The starting design is a 63-residue minibinder that rests two helices against a CoA-binding domain-containing protein from Agaricomycetes.

Target sequence: MSTSTKSVRDIERTFLASPSFAVVGASKDTSKFGTKVLNWYKVRSFQVTPVHPREAELEGIPTISAISDLPSPTETSISIITPPKVTLGIVQKAKELGVPALWLQPGAEDDTVIQYIKDNGLEDRVIYGGPCILVDGDEIVRSLL

Starting design: SFAAYERRMERAMRRLRARGLSPETIREIMRRLLAVVIEDFPPDERRRLRRIMEDLFDAHLAQ

Co-folded model of the target and the binder:
Amino acid sequence: MSTSTKSVRDIERTFLASPSFAVVGASKDTSKFGTKVLNWYKVRSFQVTPVHPREAELEGIPTISAISDLPSPTETSISIITPPKVTLGIVQKAKELGVPALWLQPGAEDDTVIQYIKDNGLEDRVIYGGPCILVDGDEIVRSLL
Amino acid sequence: SFAAYERRMERAMRRLRARGLSPETIREIMRRLLAVVIEDFPPDERRRLRRIMEDLFDAHLAQ
């Protein structure tokens, strides 16, 4: 059973106060949701790394091939914009790496992903179930100062 | 007011320190957050807000 006592807004604040960020799910297509999320970080000068198995850079930022290649995974919080089956694998790896927080953007999770989060004690570190950084991110940043 | 905002900056620094982050990491995070928030202020106030934050770093985040 989950032991979460944190509100979603508290988790969001912790997420956006991370030292650095990664985005899984961006592409060369600037009209796609994942690339819009990457750009949300970029235009605000956040330290962000796009993760992509084949592209060398996205939006002018050098990529890494997988989150296992993060130089400081315990200081990097991750935005995830992938189909739920892909999302599950990323969440599992992020737990192994000690990633401090995850933000599953709308569409990234299904019941299987949510159950894994609950069963593995991740509810206090994962944003899921609807919140979107493009909608709420600036309000949350303002609440941090 | 600047005094109210200074108190908010102090609280933010305390929360980041409680997470065990290094002083240099805290400076980097705080500068990044201010860069977003500072757009809400008139241009003639921005330099003073940055100065207040840097003075707080010197006072509270010494190595």

Binder helix 2 runs from target P19, past F46, to the target's C-terminal residues V141 to L145, where binder D40 forms a salt bridge with R142. From helix 1, R8, R15 and R19 hydrogen-bond to the target backbone. All structures and binding effects described here are computed, not measured.

## Trial 1: Positions 8, 15 and 33

R8->K/R15->V/L33->M is predicted to impair binding severely. The methionine adds contact with target A17 and V141, but the arginines' hydrogen bonds to the target backbone at R142, L144 and L145 disappear. That loss may outweigh the extra packing.

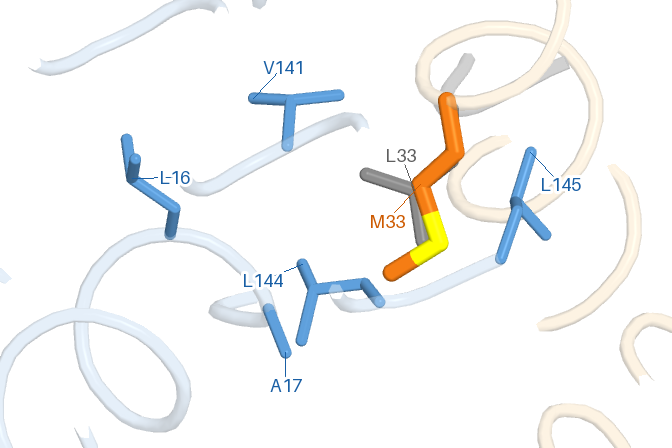
L33->M, with the old side chain gray, the new one orange, and target residues including A17, V141 and L145 blue. Dashes in these pictures mark polar contacts in a single prediction; the text follows the consensus of the predictions, so the two can differ.

## Trial 2: Two histidines

With Y5->H/E28->H, predicted affinity increases, and this becomes the best design so far. Binder position 5 trades packing against target L145 for a hydrogen bond to its backbone. Binder H28 grazes target P19 and Q47, where glutamate had no lasting contact. Either edit could be responsible.

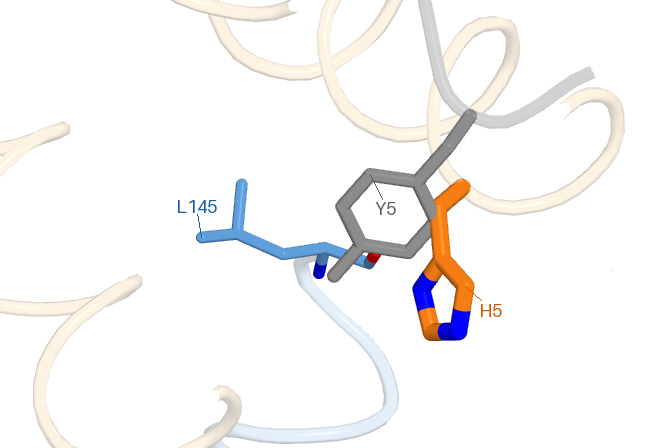
Y5->H beside target L145.

## Trial 3: Three aromatic rings

R15->W/L16->Y/H28->F sharply decreases predicted affinity. The replaced residues only brush target T14, A17, P19 and Q47. Larger rings may not fit these margins, but the variant cannot be placed reliably enough to tell.

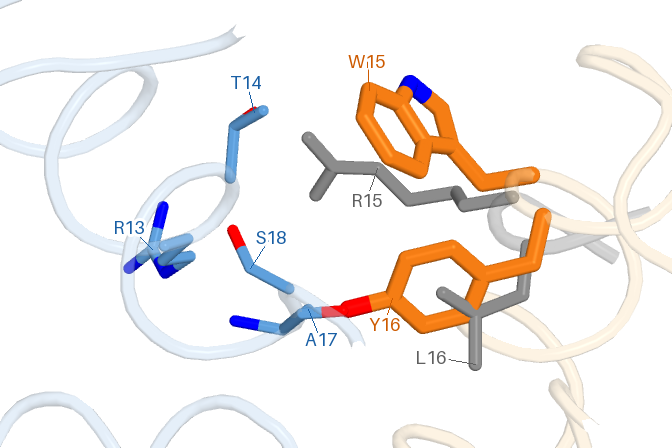
R15->W/L16->Y overlaid on the earlier pose, near target T14 and A17.

## Trial 4: Charge reversal at 15

R15->E alone is predicted to impair binding greatly. The arginine makes only glancing contact with target T14, and the variant has no dependable pose, so contacts do not explain the loss.

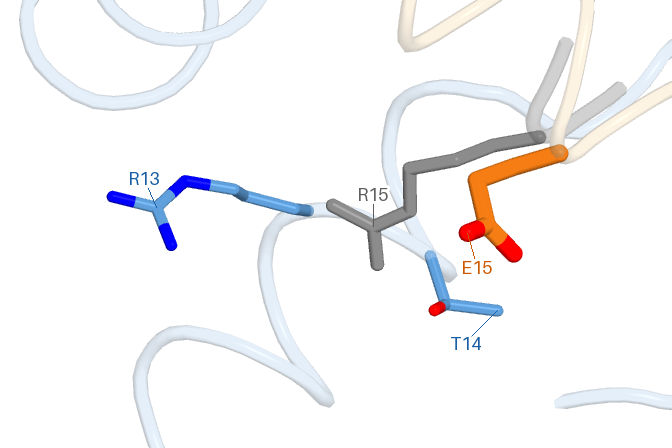
R15->E overlaid on the earlier pose, near target R13 and T14.

## Trial 5: The middle of helix 2

Predicted affinity decreases steeply with R32->F/V36->I, and the binding geometry becomes uncertain. Phenylalanine cannot reproduce the arginine's hydrogen bond to the target P19 backbone, while isoleucine may crowd the valine's site among target R44, F46 and V141.

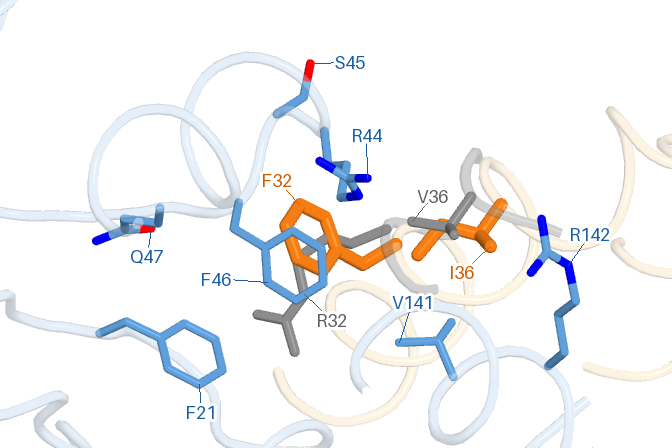
R32->F/V36->I overlaid on the earlier pose, near target R44, F46 and V141.

## Trial 6: Positions 5 and 15

H5->Y/R15->E leaves predicted affinity about the same and is not kept. Tyrosine retains the backbone hydrogen bond to target L145 and adds packing. Binder E15 forms a salt bridge with target R13, perhaps offset by repulsion between R13 and binder R11 and by lost packing on helix 2. The contrast with trial 4 suggests that the glutamate's effect depends on context.

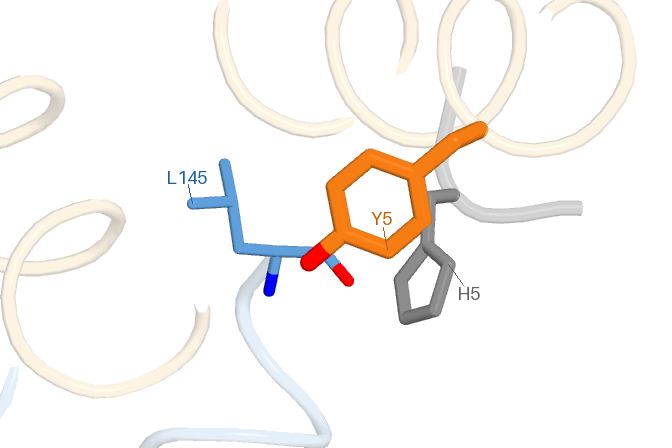
H5->Y beside target L145.

## Trial 7: Positions 16, 36 and 37

L16->I/V36->W/V37->Y is predicted to impair binding severely, leaving no credible pose. The valines sit against target R44, F46, V141, R142 and L145, plausibly too closely to allow large rings, though the edit at 16 may also contribute.

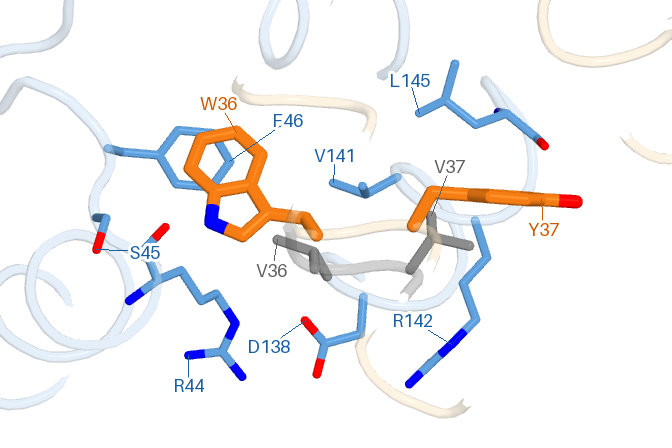
V36->W/V37->Y overlaid on the earlier pose, near target F46, V141 and R142.

## Trial 8: Around the target's C-terminus

H5->F/R8->I/V37->W brings a large decrease in predicted affinity. The variant's placement is uncertain, but neither nonpolar side chain at 5 or 8 can maintain the hydrogen bonds to the target L145 backbone. Tryptophan may also overfill the valine's site.

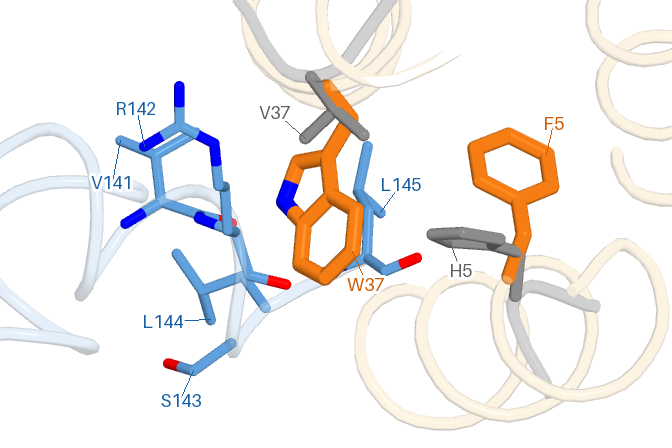
H5->F/V37->W overlaid on the earlier pose, near target V141 to L145.

## Trial 9: A hydroxyl at 36

V36->T makes little difference to predicted affinity, and valine stays. Threonine keeps contact with target R44 and V141 while losing F46. Its similar size and branching suggest that shape matters more here than strict hydrophobicity.

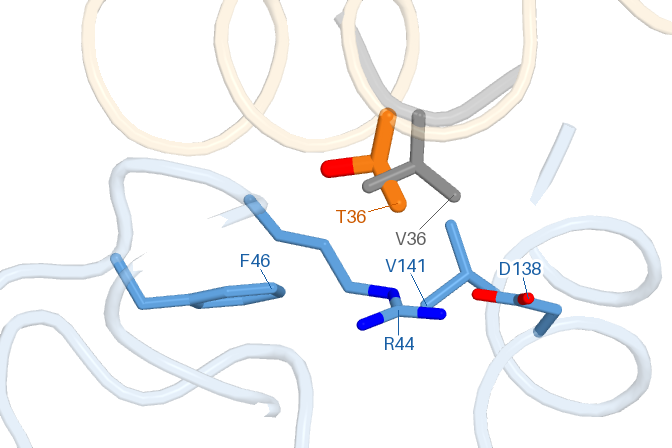
V36->T among target R44, F46 and V141.

## Trial 10: An amide at 32

R32->Q is predicted to improve binding and is carried forward. The arginine's hydrogen bond to the target P19 backbone gives way to bonds with the backbone of S18 and Q47, while contact with F46 remains. The shorter amide, both donor and acceptor, appears suited to bridging these loops. Binder H28 now rests against P19 and takes over the bond to its backbone.

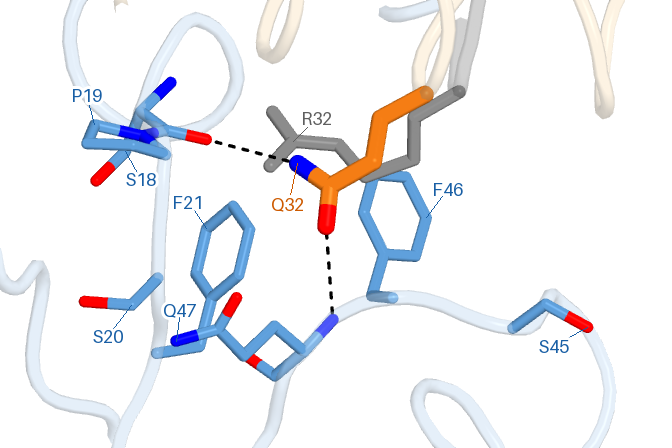
R32->Q among target S18, P19, F46 and Q47.

## Trial 11: Exchanging polarity

With Q32->M/L33->Q, predicted affinity decreases greatly and no reliable pose emerges. Methionine cannot make the bridging hydrogen bonds, and a polar amide replaces a leucine nestled among target A17, F46, V141, L144 and L145. Burying that amide is probably costly, although the edits are not separated here.

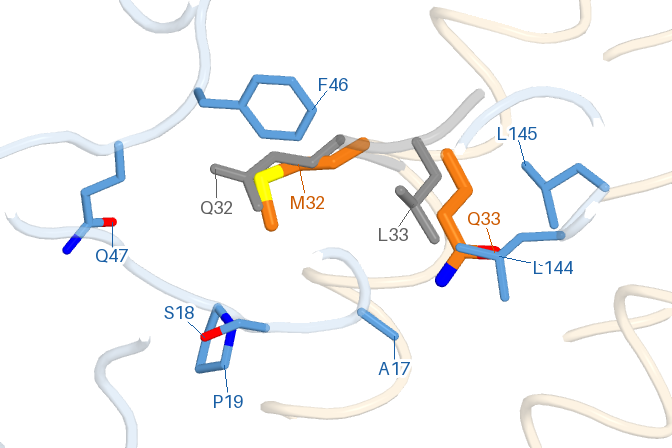
Q32->M/L33->Q overlaid on the earlier pose, near target F46, Q47 and L144.

## Trial 12: Positions 12 and 34

A12->L/L34->I is predicted to impair binding. Binder L12 presses against target L144, which alanine only skims, and I34 keeps the contact with target L145. Binder V37 loses target V141, but the contacts give no clear cause.

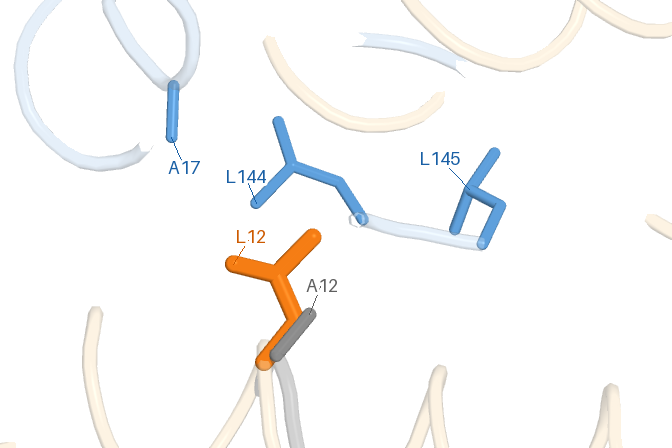
A12->L near target A17, L144 and L145.

## Trial 13: Branching at 30

Predicted affinity holds steady with M30->I, which is not adopted. Isoleucine meets target L145 more fully than methionine does, but binder V37 loses its own contact there, so the changes may cancel.

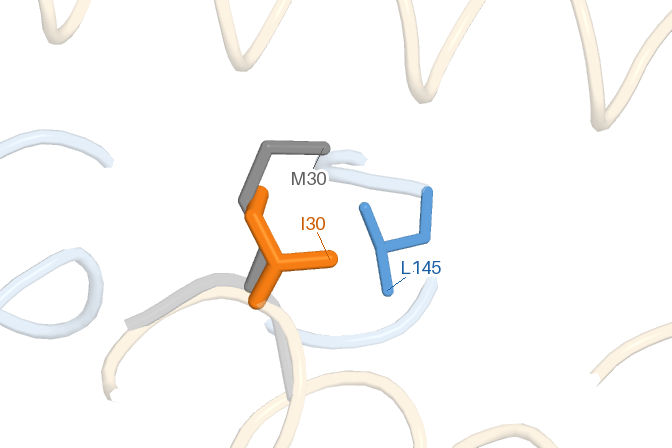
M30->I beside target L145.

## Trial 14: Positions 12, 15 and 62

A12->L/R15->E/A62->P increases predicted affinity, giving the best design so far. Binder L12 again meets target L144. Position 15, previously without a stable partner, forms a salt bridge with target R13, although binder R11 now lies near that same positive charge. Position 62 stays off the interface. Both helix 1 edits also occur in poorer variants, so the gain can be assigned only to the combination.

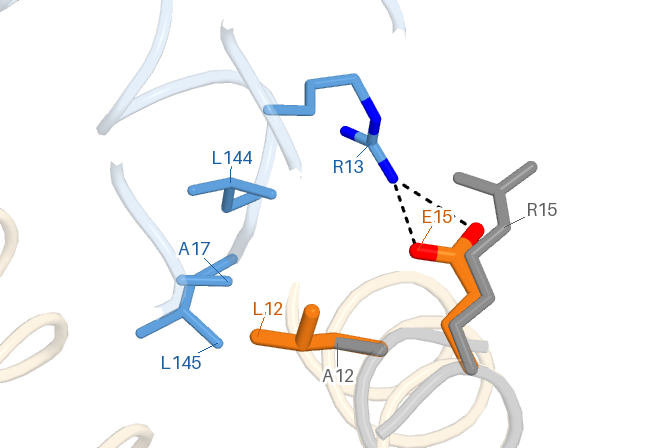
A12->L/R15->E near target R13 and L144.

## Trial 15: Removing two charges

R11->A/E15->G leaves predicted affinity essentially unchanged and is not retained. The salt bridge to target R13 and the like-charge approach to it vanish together, suggesting that attraction and repulsion roughly balance.

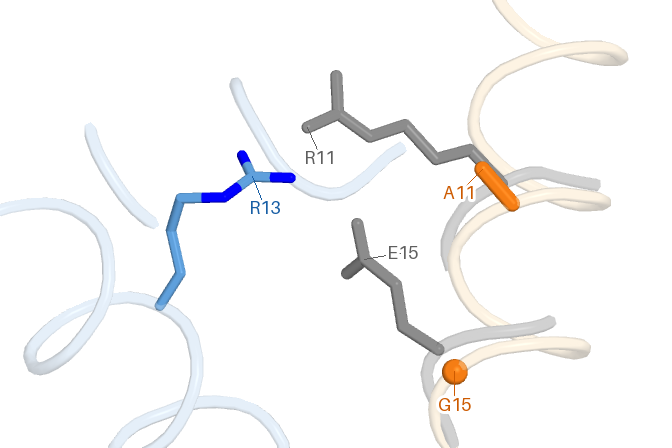
R11->A/E15->G beside target R13.

## Trial 16: Isoleucine at 28

H28->I has little predicted effect on binding, so histidine remains. Isoleucine still lies against target P19 but cannot hydrogen-bond to its backbone. Binder Q32 picks up that bond, which may compensate.

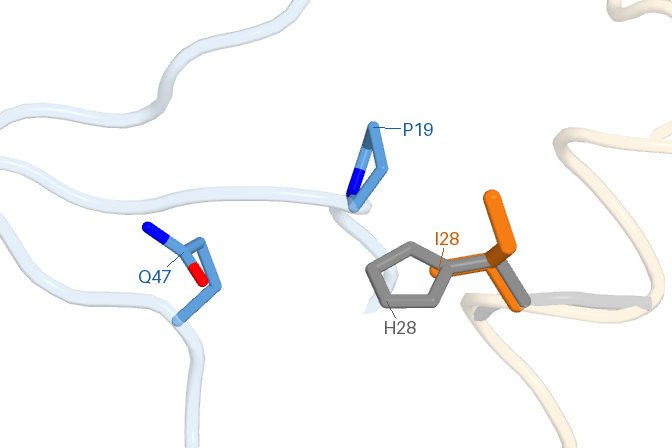
H28->I near target P19 and Q47.

## Trial 17: Positions 10 and 32

With E10->A/Q32->M, predicted affinity is about level, and neither edit is kept. Binder position 10 has no lasting target contact either way. Methionine gives up the bridging hydrogen bonds but lies against target P19, F46 and Q47, apparently a fair exchange. This points to L33->Q as the likelier cause of the loss in trial 11.

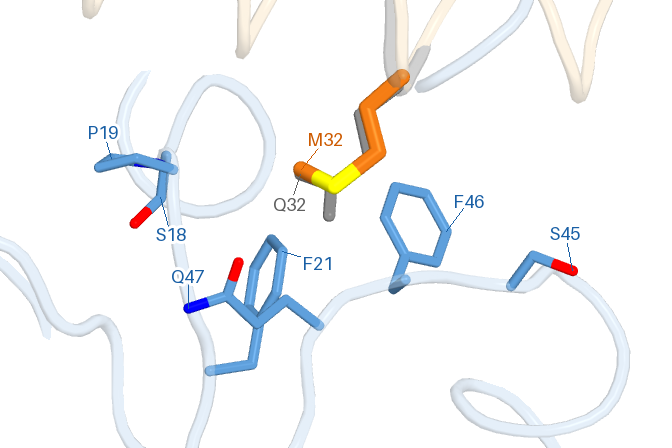
Q32->M among target P19, F46 and Q47.

## The final design and what the target favors

The best design overall comes from trial 14 and carries Y5->H/A12->L/R15->E/E28->H/R32->Q/A62->P. Its predicted affinity is far above that of the start, and its interface is modelled with confidence.

Final design: SFAAHERRMERLMRELRARGLSPETIRHIMRQLLAVVIEDFPPDERRRLRRIMEDLFDAHLPQ

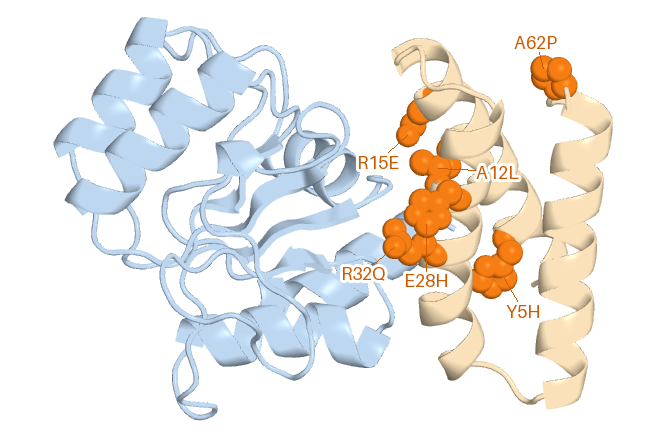
The final complex, with the target pale blue, the binder pale orange, and side chains that differ from the start as orange spheres.

The predictions favor a nonpolar core against target F46, V141, L144 and L145, built from binder L33 and compact side chains at 36 and 37, flanked by L12 and L34. Around it, they favor side chains that can hydrogen-bond to the target backbone, such as binder H5 at L145. At binder position 32, glutamine does better than arginine, and methionine appears tolerated. Histidine or isoleucine at 28 covers target P19. Binder D40 and E15 pair with target R142 and R13, though the value of E15 depends on context.

The changes to avoid, judging from combined edits, are large rings at binder positions 36 and 37 or 15 and 16, a polar residue at 33, and removal of the hydrogen-bond donors around the target's C-terminus.